# Side chains at the interface of a minibinder and a YceI-like protein

The target is a lipid/polyisoprenoid-binding YceI-like domain-containing protein from Cystobacterineae: MMSLRSMIVQRVLFLWLFLGAPSVAFAEGFTLQGATKVSFTGKGPAGFKMVGTTEKLSLQDDGQSITFTVPLDSLDTGIELRNRHMKEKYLETGKFPQAVLVVKRSELLVPAKGETKSGQAKGMLTLHGATQEVVLQYRAERAADQTTKVTSQVKLNFKNFGVDVPSYMGVTVKPDIDVDVAFEVTQA

The starting binder has 90 residues and three helices: NEREEQVRAVYRLMKRLIKKWRKVVERGEKPTLDKLEFILGWFEKIYRFFMKNRGIFEKLEGREEAERLLEGIKEVYNQILRAYRELESQ

The predicted pose of the binder on its target:
């Protein structure tokens, strides 16, 4: 017969296992090192581009999946006068503060020391409250040490995430968005 | 050649914007603040592009036409900016 104390110990132990230190296992996960850059490029009329950039990328690697997070309020669009309305009305960053991409490690070619791998991967992007599968093109170049330089390109369509694009006086921003990402990782 | 193609496209866009704003005024339309902000931002991009590529505009369209187009864009920009400021103050 299980005592009340035995049941409490089991629940406390389960909580500790559930909350367990994510970095304890093997230190196998990728960790960001140095500067990051994320660029979102939209297309306007007459070959014009609208570019938003941020250097605030975070990465969590749990051994099965890598989760990338971008705080959308950190985007710097180099803005046209008072373009903040676009963030507030179209991306609604107060409601949906982050873009989150989850990629399974099984989707990735990981270079050995001195190798370069290029490839295609599928990931699940959550943006503006919607989650869609996206395809990433990537290049990972691992130096002889532990450092790997990564560049990636992702193509989005904002309409697939329920984001309305602005239009006035025959000027419209196309919903097709090019995302360019650059970062470095280490693997202990 | 790609830059020249873009200059031609921007030239057509500038003419179209001048014409469209003229119709907004003629029709007595009252655009919202967010629409005025949106289009003011595009006029600023267009102005910067024109100034950076002025030589190409003059080569392709002639100096007098390029100047007339620039002055038309500046006039429309100022009208839109005035409309924005008036609406913002209310």
């Amino acid at each position: 017969m299980m005592s009340l104390r035995s049941m409490i110990v089991q629940r406390v132990l389960f909580l500790w296992l559930f909350l367990g230190a994510p970095s304890v296992a093997f230190a196998e996960g990728f960790t960001l090192q140095g500067a990051t850059k994320v660029s979102f490029t939209g297309k306007g009329p007459a070959g014009f581009k609208m570019v938003g950039t941020t250097e605030k990328l975070s990465l969590q690697d749990d051994g099965q999946s890598i989760t990338f997070t971008v705080p959308l309020d950190s985007l710097d669009t180099g803005i046209e006068l008072r373009n903040r309305h676009m963030k507030e009305k179209y991306l609604e960053t107060g409601k949906f503060p982050q873009a989150v991409l989850v990629v399974k490690r099984s989707e990735l070619l990981v270079p050995a020391k001195g190798e370069t791998k290029s490839g295609q991967a599928k990931g699940m992007l959550t943006l503006h409250g919607a989650t869609q599968e996206v395809v990433l093109q990537y290049r990972a170049e691992r130096a002889a040490d532990q450092t790997t330089k990564v560049t990636s390109q992702v193509k989005l369509n904002f309409k697939n995430f329920g984001v309305d694009v602005p239009s006035y006086m025959g000027v419209t921003v196309k919903p097709d968005i090019d995302v360019d990402v650059a970062f470095e990782v280490t693997q202990a | 050649n790609e830059r020249e193609e873009q200059v031609r496209a921007v030239y057509r866009l500038m003419k179209r914007l001048i014409k469209k704003w003229r119709k907004v005024v003629e029709r007595g339309e009252k655009p919202t603040l967010d629409k005025l902000e949106f289009i003011l931002g595009w006029f600023e991009k267009i102005y910067r592009f024109f100034m950076k590529n002025r030589g190409i505009f003059e080569k392709l369209e002639g100096r007098e036409e390029a100047e007339r187009l620039l002055e038309g864009i500046k006039e429309v920009y100022n009208q839109i900016l005035r409309a924005y400021r008036e609406l913002e103050s209310q």

The site includes a strand-and-loop stretch of the target from Pro45 to Met50, a largely hydrophobic loop from Pro166 to Val173, and a mostly helical region from Ile79 to Tyr90. Every statement about binding here comes from a computed assessment of a modelled structure, with nothing measured. Each trial alters the template, the best design so far, beginning with the starting binder.

## 1. Val10Trp

What does Val10Trp do in the binder's first helix? It lowers computed binding. Valine and tryptophan both rest against target Phe48, so the larger residue finds no new partner, although contacts appear elsewhere. Its bulk may be awkward here, and valine stays.

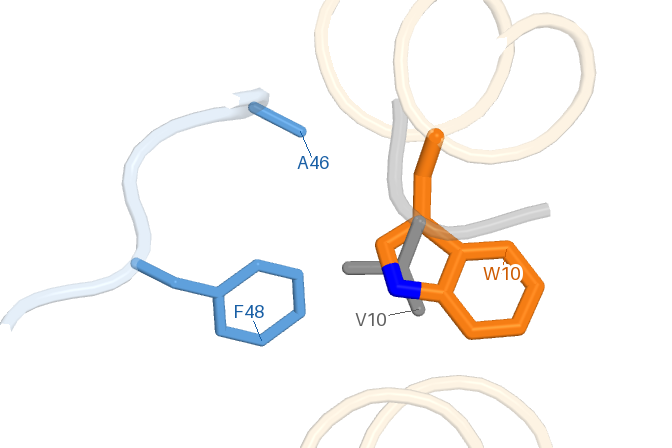
Val10Trp, with the old side chain in gray, the new one in orange, and target Ala46 and Phe48 in blue. Here and below, any dashes link polar atoms that lie close in one sampled model; the description keeps to bonds found in a majority of the models.

## 2. Trp42Val

How does Trp42Val, in the second helix, compare? It ranks higher and becomes the template. Tryptophan touches target Gly44, Pro45, Phe48, Met50, Val171 and Val173, whereas valine keeps only Pro45. However, binder Lys35 gains a hydrogen bond to the backbone of target Ser167, and binder Glu37 meets target Leu81 and forms a salt bridge with Arg82. Removing the bulky ring may let the helix settle better.

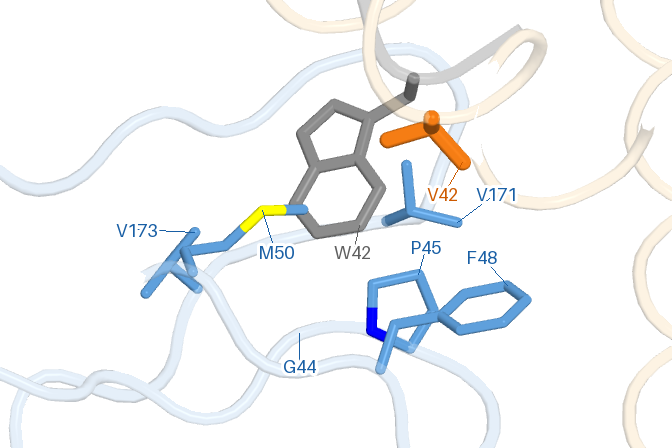
Trp42Val with target Gly44, Pro45, Phe48, Met50, Val171 and Val173.

## 3. Lys45Phe

What happens a turn further along, with Lys45Phe? Predicted binding is improved, and the change is carried forward. Lysine lies against target Phe48 and Met50 and hydrogen-bonds to the Lys49 backbone, but sits near the likewise positive Arg82. Phenylalanine covers target Ala46, Gly47 and Phe48, while binder Phe38 gains target Phe48 and Met50. Both ring packing and relief of repulsion plausibly contribute.

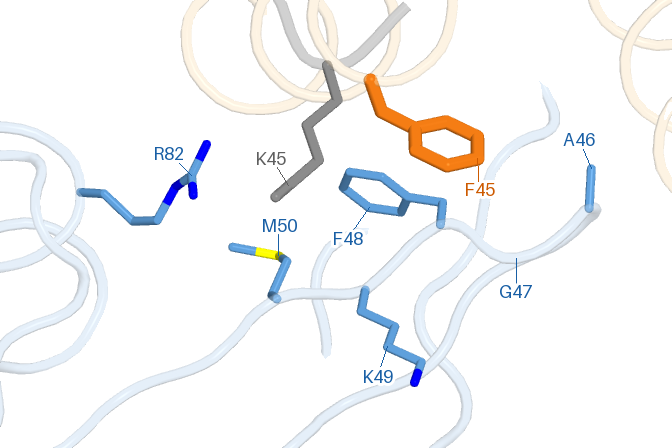
Lys45Phe with target Ala46, Gly47, Phe48, Lys49, Met50 and Arg82.

## 4. Ile39Tyr

Where does Ile39Tyr, also in the second helix, rank? Far lower, so isoleucine remains. Its branched side chain meets Tyr168, Met169 and Val171 in the target's loop. Tyrosine loses Val171, and binder Leu17 trades target Met169 for Val171. The long, polar-tipped ring probably disturbs a close hydrophobic fit.

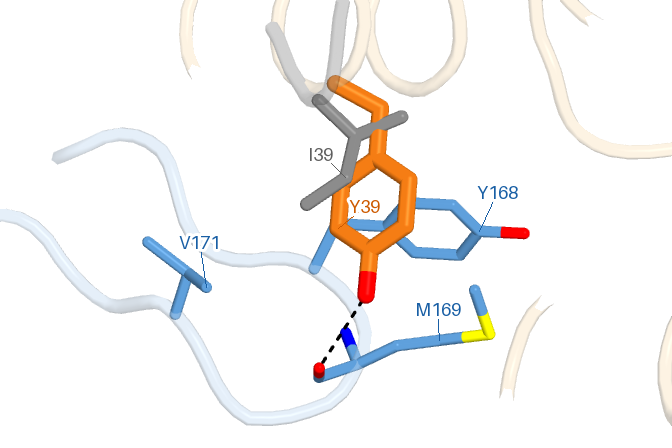
Ile39Tyr beside target Tyr168, Met169 and Val171.

## 5. Pro31Ile

What follows from Pro31Ile, in the loop before the binder's second helix? Predicted binding is essentially unchanged, and the template keeps proline. Proline leans on target Tyr168, which isoleucine only grazes, suggesting that this particular contact contributes little.

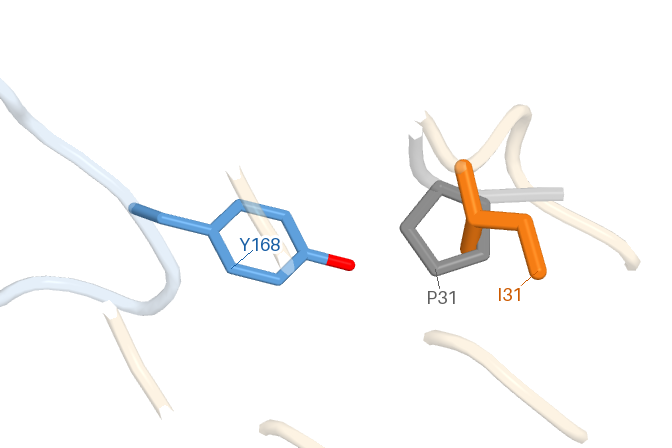
Pro31Ile beside target Tyr168.

## 6. Phe45Leu

How does the complex respond to Phe45Leu? The change is predicted to destabilize it and is dropped. Leucine leaves the ring's patch on target Ala46, Gly47 and Phe48 for Met50 and Ile79, and binder Glu37 loses its salt bridge to target Arg82. Being hydrophobic seems insufficient here; a flat ring may better suit the backbone exposed by alanine and glycine.

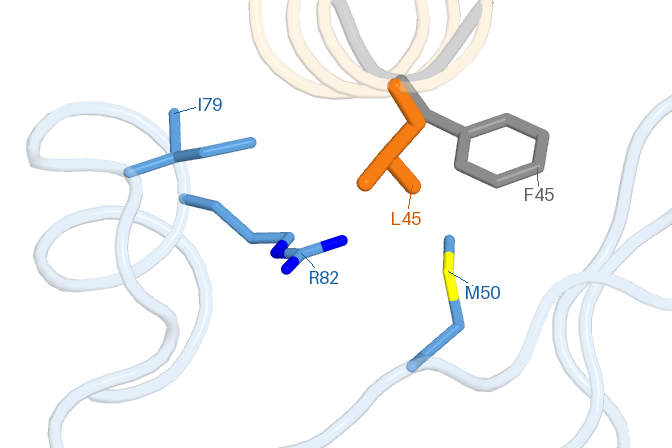
Phe45Leu, with the old binder laid onto the new pose, near target Met50, Ile79 and Arg82.

## 7. Phe38Ala

And Phe38Ala, in the binder's second helix? Computed binding goes down sharply, so phenylalanine stays. Its ring spans target Phe48 and Met50 as well as loop residues Pro166, Ser167, Tyr168, Val171 and Val173. Alanine merely brushes target His85 and Tyr90, and the binder shifts position. The ring appears to anchor the helix by filling a hydrophobic pocket.

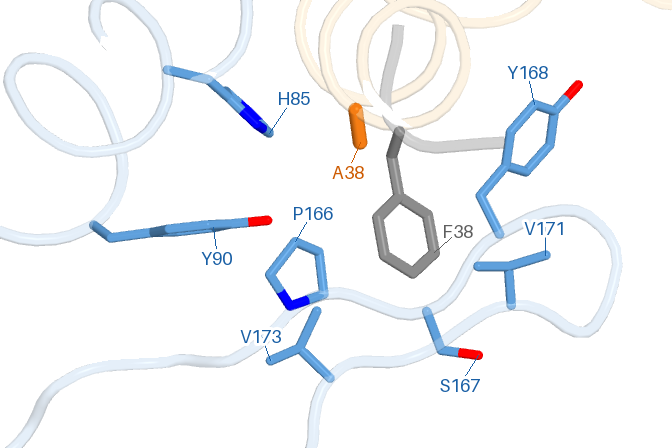
Phe38Ala with target His85, Tyr90, Pro166, Ser167, Tyr168, Val171 and Val173.

## 8. Lys20Ala

What is the effect of Lys20Ala in the first helix? The variant ranks about level with the template, which is retained. Alanine touches target Met169 as lysine does, and binder Ile80 now reaches that methionine too. Lysine's length and charge therefore seem dispensable beside this nonpolar partner.

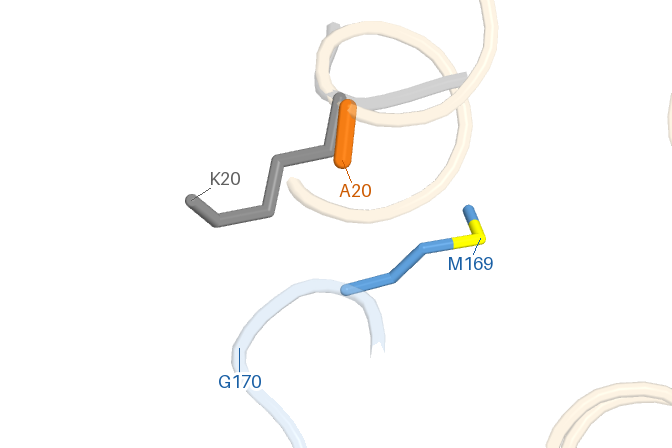
Lys20Ala near target Met169 and Gly170.

## 9. Glu37Ile

How does Glu37Ile fare opposite the target's helical region? Computed binding holds roughly steady, and glutamate is kept. Both side chains lie against target Leu81, Arg82 and His85. Isoleucine gives up the salt bridge to Arg82, while binder Leu33 gains target His85. Either the bridge is worth little or nonpolar packing makes up for it.

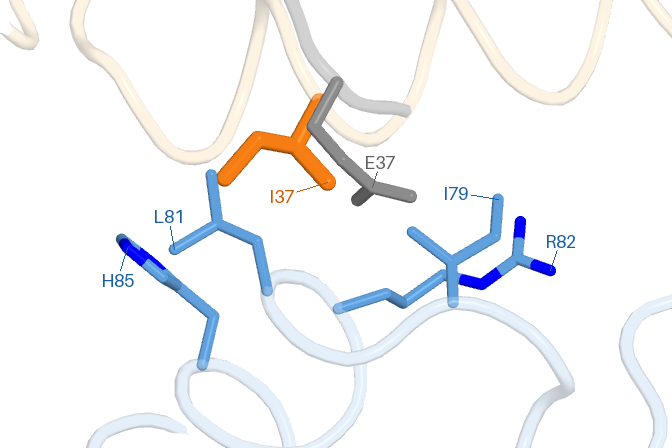
Glu37Ile with target Ile79, Leu81, Arg82 and His85.

## 10. Tyr84Leu

What does Tyr84Leu do in the third helix? Predicted binding is stronger, making this the new template. Either residue touches target Leu81, and the added contact is a salt bridge elsewhere, between binder Asp34 and target Lys89. Leucine may nest against leucine more neatly than tyrosine does, but the local contacts do not establish the cause.

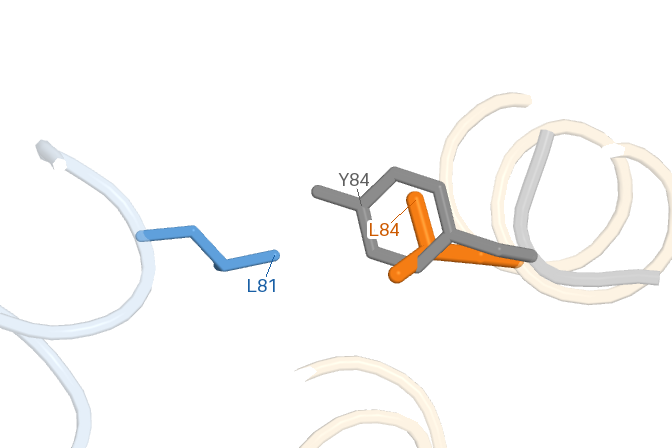
Tyr84Leu beside target Leu81.

## 11. Phe38Trp

What comes of exchanging one aromatic residue for another in Phe38Trp? Predicted binding is reduced, and the template stands. Tryptophan keeps all of phenylalanine's partners, adds target Thr172 and hydrogen-bonds to the backbone of target Val171. Meanwhile, binder Phe45 loses target Ala46. The larger ring may crowd the pocket enough to outweigh its added contacts.

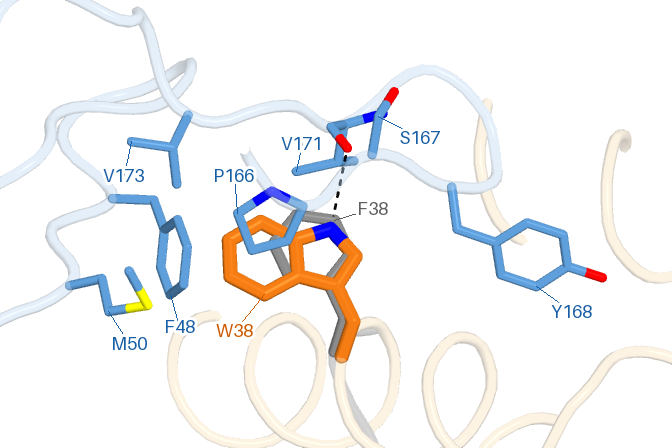
Phe38Trp among target Phe48, Met50, Pro166, Ser167, Tyr168, Val171 and Val173.

## 12. Leu70Ile

Where does Leu70Ile, in the third helix, leave the design? At about the same rank, so it is not adopted. Neither side chain makes lasting contact with the target, and swapping these similar hydrophobic residues probably leaves the binding face undisturbed.

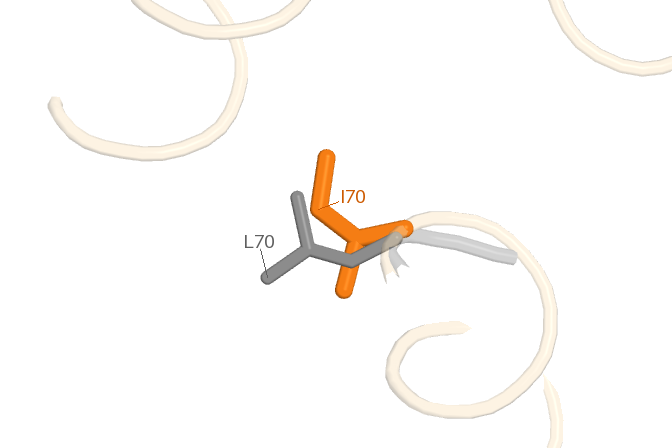
Leu70Ile, with no target residue close enough to be drawn.

## 13. Phe38Tyr

What happens when Phe38Tyr adds a hydroxyl to the ring? Predicted binding stays about the same, and phenylalanine remains. Tyrosine preserves the packing from target Phe48 and Met50 across to the loop, and adds a hydrogen bond to the backbone of target Val171. That bond may only repay the cost of taking the hydroxyl out of water.

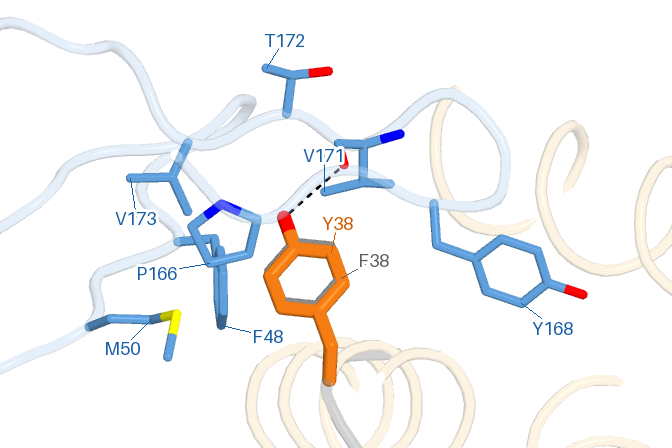
Phe38Tyr among target Phe48, Met50, Pro166, Tyr168, Val171, Thr172 and Val173.

## 14. Phe45Met

How does a flexible side chain perform in Phe45Met? Predicted binding is much weaker, and the change is set aside. Methionine holds target Phe48 and reaches Met50, but leaves Ala46 and Gly47. As with leucine, binder Glu37 parts from target Arg82. This again suggests a preference for a flat ring, though the contacts do not clearly explain why methionine costs more than leucine.

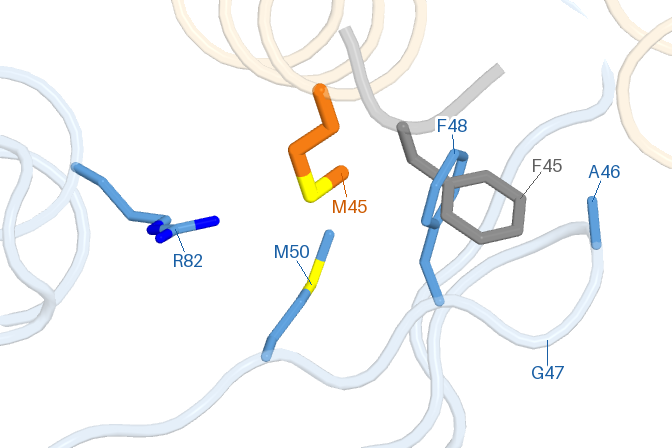
Phe45Met with target Ala46, Gly47, Phe48, Met50 and Arg82.

## 15. Phe38Ser

What about Phe38Ser? It is predicted to destabilize the complex greatly and is not kept. Of the ring's target partners, serine retains only Pro166, and binder Leu84 also loses target Leu81. Like alanine, this small residue presumably leaves the hydrophobic pocket unfilled.

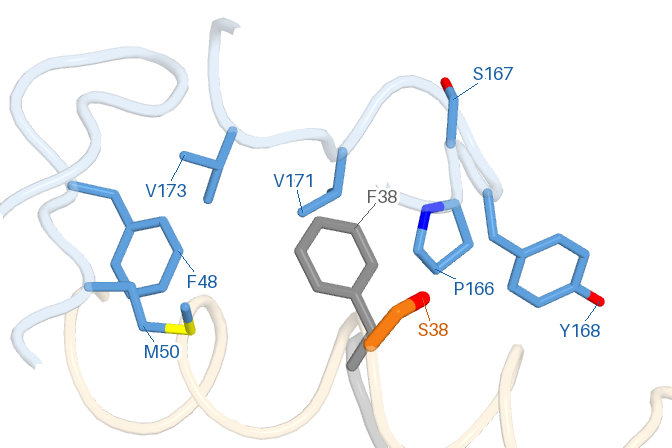
Phe38Ser among target Phe48, Met50, Pro166, Ser167, Tyr168, Val171 and Val173.

## 16. Glu44Met

How does Glu44Met, in the second helix, affect computed binding? It stays much as it was, and glutamate is retained. Glutamate only skims target Ile79, and methionine finds no consistent partner, so the position seems too peripheral for a hydrophobic side chain to help.

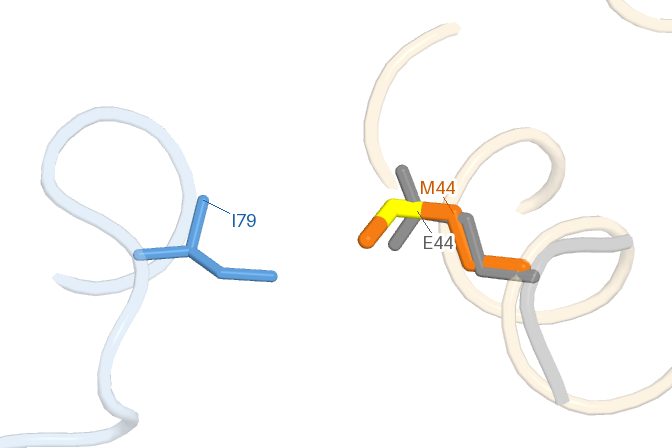
Glu44Met near target Ile79.

## What the predictions favor

The best design overall carries Trp42Val/Lys45Phe/Tyr84Leu and ranks far higher than the starting binder: NEREEQVRAVYRLMKRLIKKWRKVVERGEKPTLDKLEFILGVFEFIYRFFMKNRGIFEKLEGREEAERLLEGIKEVYNQILRALRELESQ

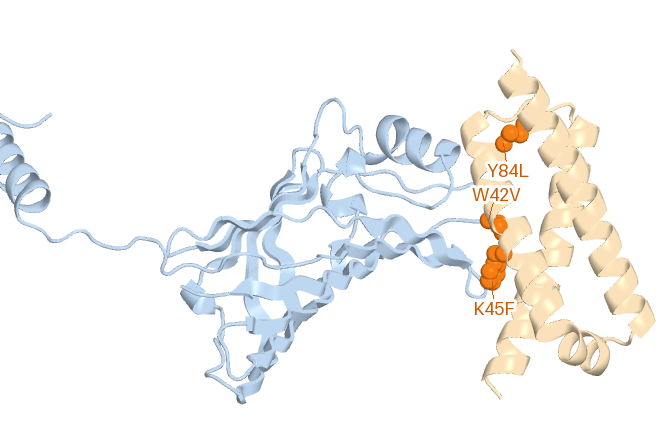
The whole final complex, with the target in pale blue, the binder in pale orange and side chains that differ from the start as orange spheres.

The binder's second helix carries most of the modelled interface. At position 38, the predictions favor phenylalanine or tyrosine between target Phe48, Met50 and the hydrophobic loop. At 45 they favor phenylalanine over lysine, leucine or methionine, with its ring across target Ala46, Gly47 and Phe48.

Around these rings, branched aliphatic residues rank above the aromatics tried: binder Val10 in the first helix, Ile39 against the target's loop, Val42 now against target Phe48 and Val171, and Leu84 against target Leu81. Binder positions 20, 31, 37, 44 and 70 each tolerate the one alternative tested.

The predictions argue against small residues or tryptophan at 38, flexible chains in place of the ring at 45, and bulky rings at 10, 39, 42 and 84. They appear to reward a side chain that fits its space more than one that simply touches more of the target.